# Mutating a minibinder against the cysteine protease Prp

The target is the ribosomal-processing cysteine protease Prp from Lapidilactobacillus.

Target sequence: MIQVVLHHEGDLTTPIDGYRIYGHANYAEKGQDIVCAAVSVLSVTITDELEAPIIESHSDNTLGVTQFKDCPENRVLINALEHGLRSIQRDYGGFIAVNDATGGW

Starting binder sequence: SSIVESIIRIAILALKLAGGGGGDPELKQEVKDMIEEAKEQVPDNEEIQEALDDLMKALDKLE

In silico complex, binder last:
Amino acid sequence: MIQVVLHHEGDLTTPIDGYRIYGHANYAEKGQDIVCAAVSVLSVTITDELEAPIIESHSDNTLGVTQFKDCPENRVLINALEHGLRSIQRDYGGFIAVNDATGGW
Amino acid sequence: SSIVESIIRIAILALKLAGGGGGDPELKQEVKDMIEEAKEQVPDNEEIQEALDDLMKALDKLE
Repeated sequence: MIQVVLHHEGDLTTPIDGYRIYGHANYAEKGQDIVCAAVSVLSVTITDELEAPIIESHSDNTLGVTQFKDCPENRVLINALEHGLRSIQRDYGGFIAVNDATGGW
Repeated sequence: SSIVESIIRIAILALKLAGGGGGDPELKQEVKDMIEEAKEQVPDNEEIQEALDDLMKALDKLE
């Protein structure tokens, strides 16, 4: 299962200020898993477009972003990422889990 | 940016094809064409290229 953690700067009503995405969907064979591929292309593209991101980790099956500039462009990108990931979870709930976090990482 | 919008649309449509059993060959070809167009927009981004290639391979396995 792909694990997504959307971190909020305060309570769950405050903006997302970081995210971690890790694991494997196990929907199909490695290299042919459309759930993994869709999550990867979405998350990598948005992360690359962020202004001033701090990348905690980036490997084969792990992406962590712990900080980015507080600006309108980044807020639009992060909102798109959240809505995209929650939409995938809605249809593929056995293969991706999206969770919200507050406080310490 | 237009690349982010293209990628979101590609990902969502590809997953709809997978969930629906892949029975619409016209939509499948349209999504594959969108992937090729997206790759042309980011020729120097190896990570996005690899993710799009993986998505293309997964689409080819539908059917």

All structures and binding outcomes described here are computational predictions, and none has been measured.

## The contact faces of binder helices 1 and 3

The first step, A58→V in helix 3 of the binder, is predicted to diminish binding. Alanine rests against target Q32 and I34, and the branched valine also reaches D33. Meanwhile, binder L59 leaves I34 and binder G19 loses its backbone hydrogen bond to target Y92, suggesting that the added bulk shifts the binder. The starting sequence remains the working design.

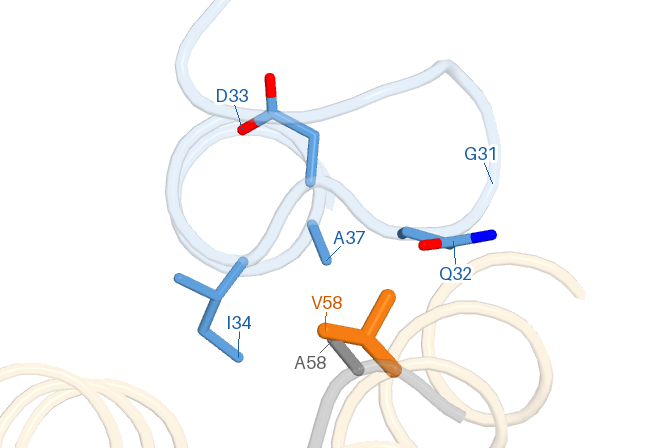
A58→V near target Q32, D33 and I34, with the old side chain in gray, the new one in orange and target residues in blue. Each close-up shows one of several predicted models, with close polar atoms joined by dashes; the discussion ignores those that don't recur across predictions.

In helix 1, A11→L leaves predicted binding about the same and is not kept. Alanine touches target A38, while leucine extends to V41 and L42 as well. Further along the helix, however, binder A14 and L15 lose contact with target I34, and L15 also leaves V35. Hydrophobic packing seems to be redistributed with little net gain.

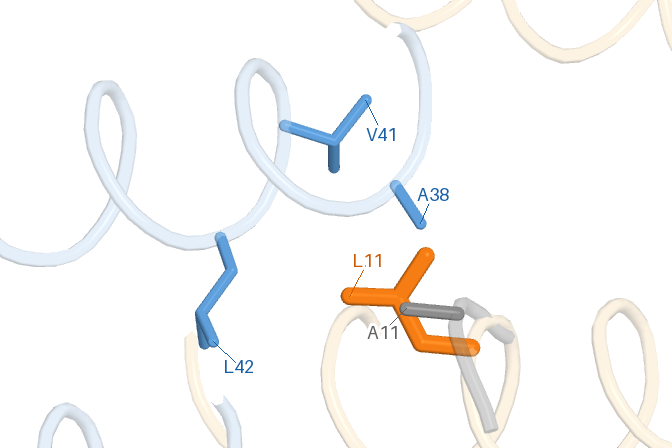
A11→L beside target A38, V41 and L42.

D54→E also makes no appreciable computed difference and is set aside. Both acidic side chains only graze target G31 and A37, so lengthening this helix 3 residue by a methylene group gives it no new partner.

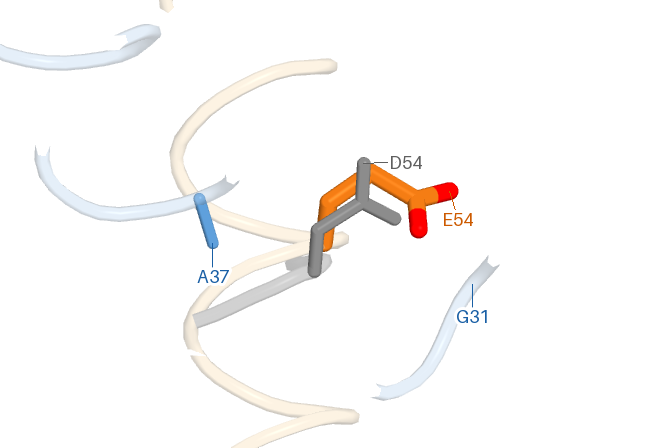
D54→E with target G31 and A37.

The combination I3→V + E47→S + A51→E + A58→L is computed to be strongly unfavorable and is discarded. Binder position 3 has little contact before or after. Serine at 47 gives up the glutamate's hydrogen bond to target H58 and its packing against V44. Glutamate at 51 hydrogen-bonds to target S40 but places a charge against hydrophobic V41 and V44. Leucine at 58 keeps target Q32 and I34, while binder A14 and L59 lose I34. Poorly accommodated charge, crowding and the lost bond could all contribute.

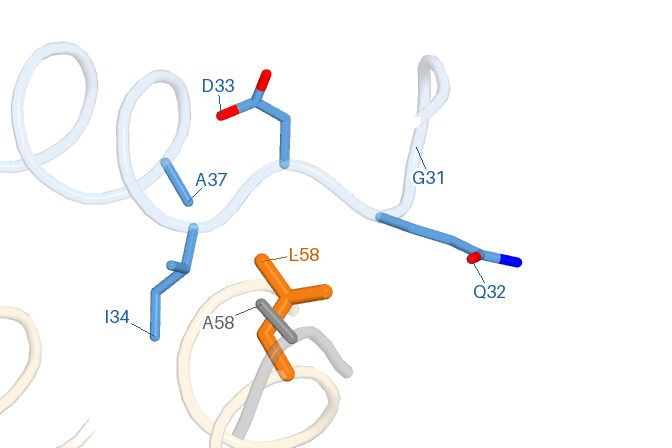
A58→L, one of this step's mutations, near target Q32, D33 and I34.

## The binder's loops and helix ends

N45→R, in the loop leading into helix 3, is predicted to boost binding. Asparagine offers a hydrogen bond to target D48, whereas the longer, positively charged arginine forms salt bridges with both D48 and E49. Charge complementarity is the likely reason for the gain. At the far end of the helix, binder L62 now packs against target I34, although binder E47 comes close to the like charge of D48. This variant becomes the working design.

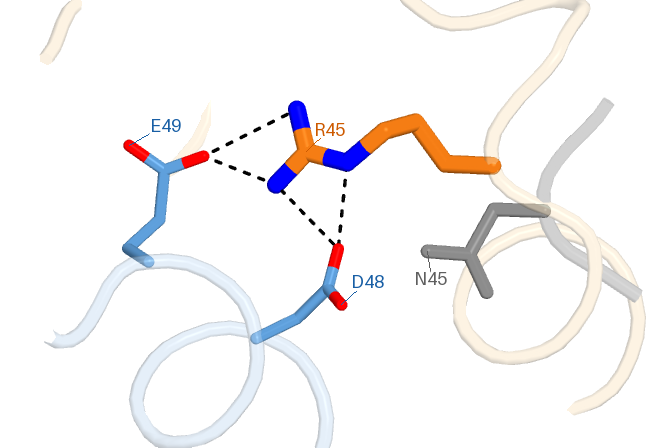
N45→R beside target D48 and E49.

The next step, S1→G + A18→S + E47→L + L62→I, is computed to be unfavorable, so the working design stands. Neither residue at binder position 1 holds a steady contact. Serine at 18 retains target I34 and adds a hydrogen bond to Y27, and isoleucine at 62 also stays on I34. Leucine at 47 removes the like-charge pairing with target D48, but forfeits the bond to H58 and only brushes V44. Leaving this site without a polar partner may be costly, though the mutations cannot be separated.

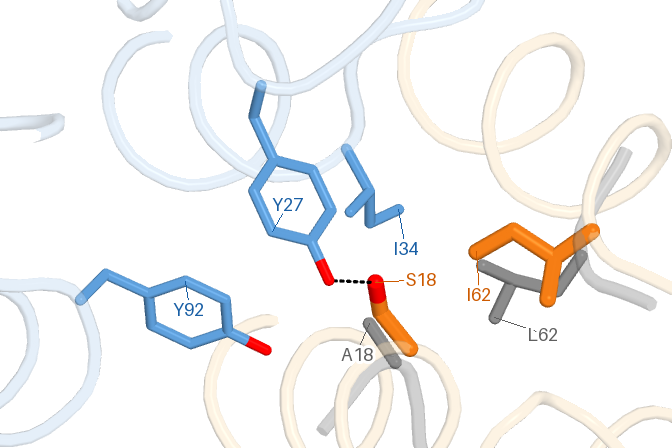
A18→S and L62→I with target Y27, I34 and Y92.

A11→V + G22→R + E47→R + K61→A is predicted to boost binding, and all four mutations are carried forward. Arginine at 47 gives up target H58 but turns the apparent repulsion from D48 into a salt bridge. Valine at 11 still packs on target A38, alanine at 61 still meets Q32, and the loop arginine at 22 only skims Y27. The backbone of binder A18 also gains a hydrogen bond to Y27. The charge reversal is the most evident chemical explanation, but no variant tests it alone.

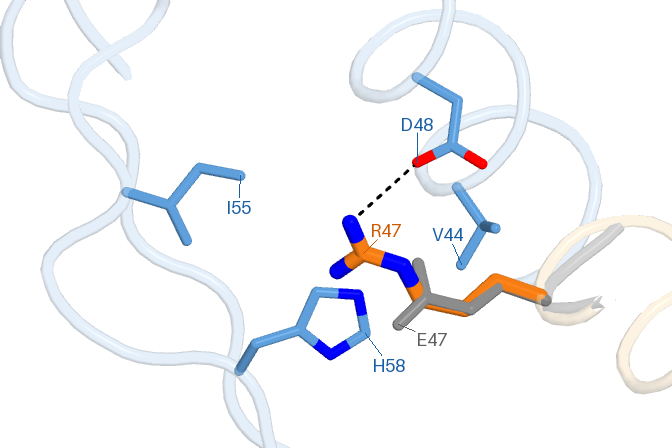
E47→R among target V44, D48, I55 and H58.

## The hydrophobic surface and its edges

I8→V + L15→W + A18→K + A51→G is predicted to diminish binding sharply and is rejected. The complex cannot be modelled with confidence, so only the former contacts are known. Binder L15 sits among target I34, V35, A38, I88 and Y92, where tryptophan may be too large. Binder A18 lies against target I34, a questionable setting for a long, charged lysine. Glycine at 51 removes the methyl group facing target V41 and may weaken helix 3, while binder I8 has only marginal contact to lose.

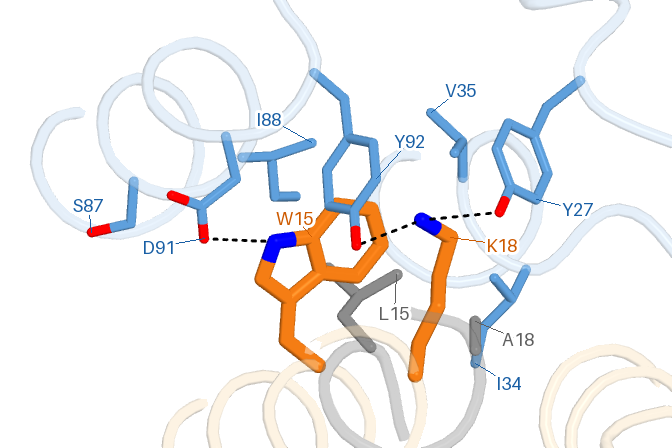
L15→W and A18→K with target residues including Y27, I34, V35, I88 and Y92.

With K57→N, predicted binding is essentially unchanged, and lysine is retained. Either side chain makes only glancing contact with target G31, so the positive charge at this edge of helix 3 appears to contribute little.

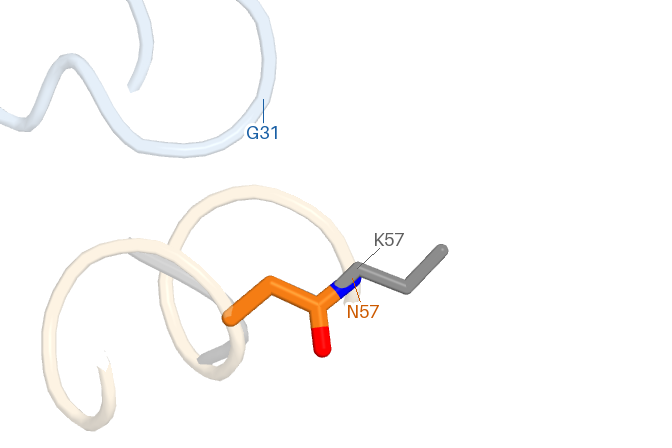
K57→N near target G31.

A large predicted loss of binding follows I7→E + L15→T + L52→F + A58→I, which is not adopted. Threonine at 15 keeps the backbone hydrogen bond and packing with target Y92, but no longer reaches I34, V35, A38 or I88. Glutamate at 7 trades target V41 for L42 and hydrogen-bonds to T45, bringing a charge into largely nonpolar surroundings. Phenylalanine at 52 stays on target V41, and isoleucine at 58 extends to D33. The loss of leucine's broad hydrophobic contact is a plausible cause, though it is not isolated here.

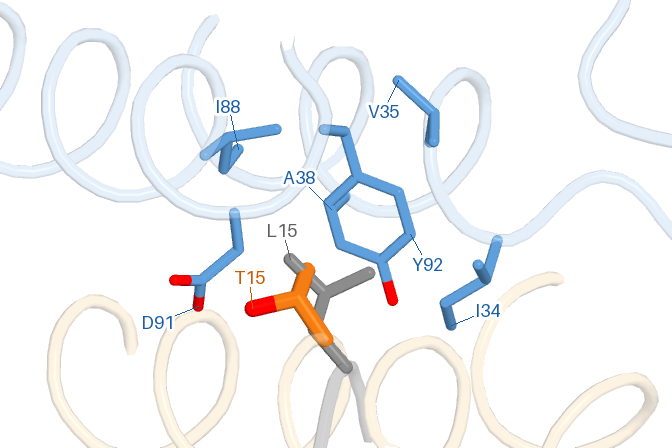
L15→T amid target I34, V35, A38, I88 and Y92.

V4→N + I7→V + V11→L + L52→M is likewise computed to be highly unfavorable, leaving the working design as it is. Binder V4 packs against target I46, E49 and L77, whereas the polar asparagine barely engages them. Valine at 7 and methionine at 52 preserve their predecessors' contacts, and leucine at 11 again reaches target V41 and L42. Elsewhere, binder A18 loses its bond to target Y27 and binder L62 leaves I34.

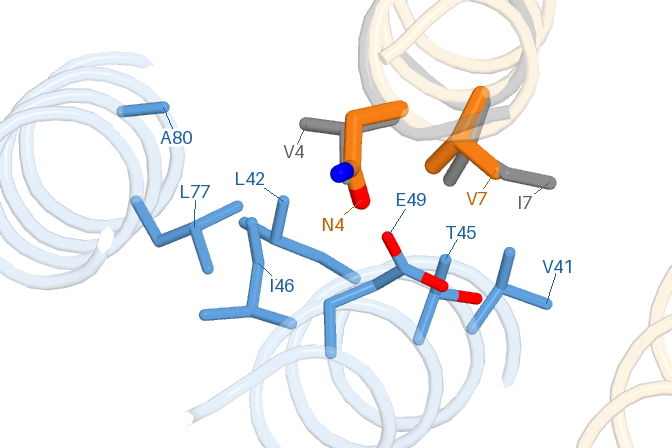
V4→N and I7→V with target V41, T45, I46, E49 and L77.

Taken alone, I7→V has a negligible predicted effect and is not carried forward. The shorter side chain still covers target V41 and T45. Since leucine at 11 was also tolerated in the starting design, suspicion for the preceding loss falls mainly on V4→N, although L52→M or the combination itself could be responsible.

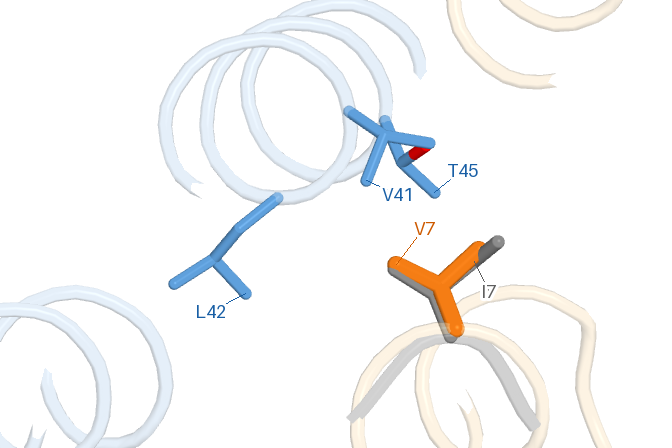
I7→V beside target V41, L42 and T45.

## Positions around target I34 and the periphery

R22→M + L55→E + A61→M + L62→I is predicted to diminish binding greatly and is dropped. Binder L55 spans target I34 and A37, but glutamate keeps only A37 and places a carboxylate beside a nonpolar surface. Methionine at 22 has no steady contact, while the new residues at 61 and 62 retain target Q32 and I34, respectively. The change at 55 is therefore the likeliest cause, with the caveat that it is never tested singly.

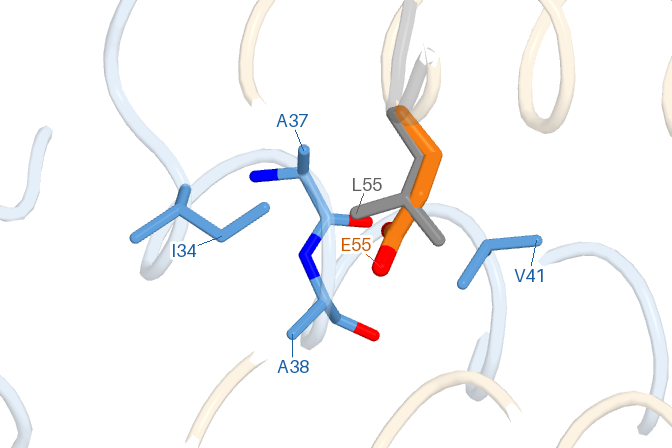
L55→E against target I34, A37, A38 and V41.

The computed effect of V4→T + A14→G + A18→V + K57→Q is also strongly unfavorable, and the working design is retained. Threonine at 4 keeps target I46 and L77 but loses E49, and replaces a methyl group with a hydroxyl. Glycine at 14 remains marginal to the interface and may destabilize helix 1. Valine at 18 packs against target Y27, I34 and Y92, but the backbone bond to Y27 disappears, as does the contact of binder L62 with I34. A new hydrogen bond from glutamine at 57 to the backbone of target G31 evidently does not compensate.

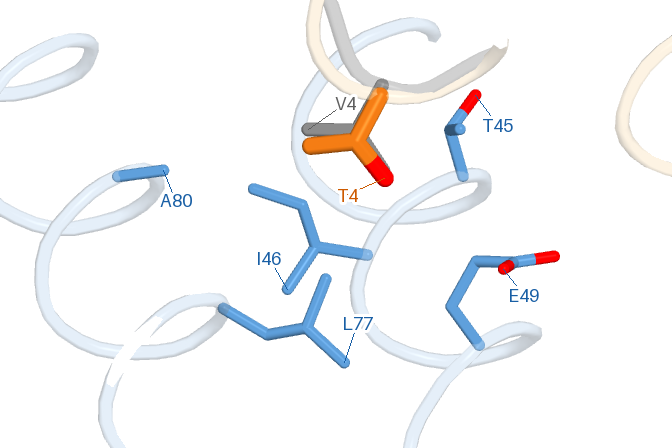
V4→T with target T45, I46, E49, L77 and A80.

E40→R, in binder helix 2, is computed to be roughly neutral and is not kept. Neither side chain has a steady contact with the target. Comparison with position 45 suggests that added positive charge helps when it has an acidic partner within reach.

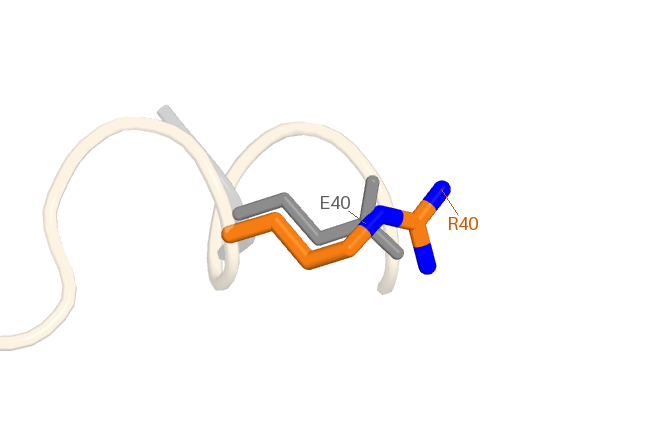
E40→R, with no target residue close enough to be drawn.

A58→L by itself is predicted to diminish binding, so alanine stays. Like valine earlier, leucine adds target D33 to the contacts with Q32 and I34. Binder V11 and L55 gain target V41, but binder A18 loses its bond to Y27, L55 leaves A37 and A61 leaves Q32. Both single substitutions suggest that bulk here disturbs the fit elsewhere.

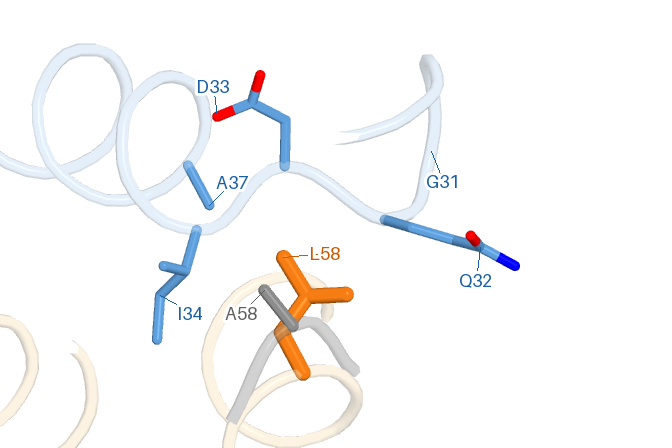
A58→L near target Q32, D33, I34 and A37.

I8→V produces no clear change in predicted binding and is not adopted. Isoleucine lies just within reach of target L42 and A80, and valine grazes only L42. This tolerance suggests that the earlier loss of a confident complex arose from the accompanying mutations at 15, 18 or 51.

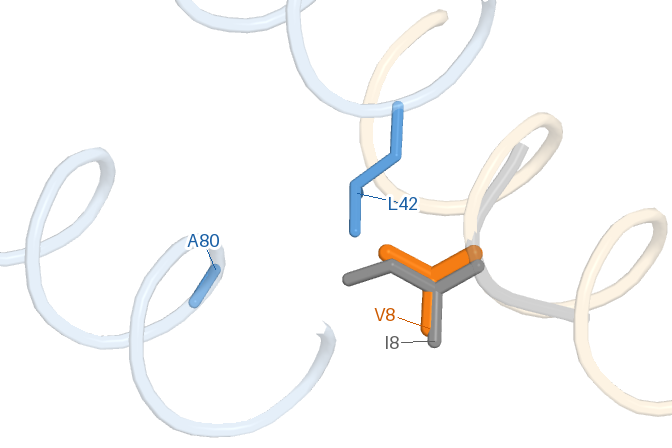
I8→V near target L42 and A80.

## What the target wants from a binder

The best design carries A11→V + G22→R + N45→R + E47→R + K61→A. Its interface is modelled with confidence, and it is predicted to bind far better than the starting design.

Final binder sequence: SSIVESIIRIVILALKLAGGGRGDPELKQEVKDMIEEAKEQVPDRERIQEALDDLMKALDALE

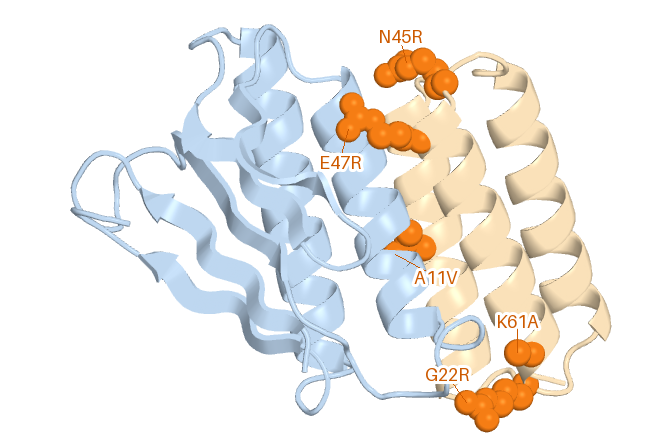
The final complex, with the target in pale blue, the binder in pale orange and side chains that differ from the start as orange spheres.

The predictions favor a hydrophobic face built from binder helices 1 and 3. In helix 1, V4 meets target I46 and L77, isoleucine or valine at 7 covers V41 and T45, and L15 sits among I34, V35, A38, I88 and Y92. In helix 3, binder I48 packs on target T45, A51 and L52 on V41, and L55 and L62 on I34. Backbone hydrogen bonds to target Y27 and Y92 secure the end of helix 1.

Beside this face, the predictions favor positive charge directed at target D48 and E49. Arginine at binder position 45 is supported by a single mutation, and arginine at 47 as part of a group. Position 58 does best with a small alanine, whereas the single changes tried at 8, 11, 40, 54 and 57 matter little.

The changes to avoid are bulk at 58 and, on the less direct evidence of combined mutations, polar or charged residues at 4, 7, 15, 51 and 55, tryptophan at 15 and glycine within the helices. Added contacts are not sufficient for a predicted gain, since several unfavorable variants acquire new ones while losing others.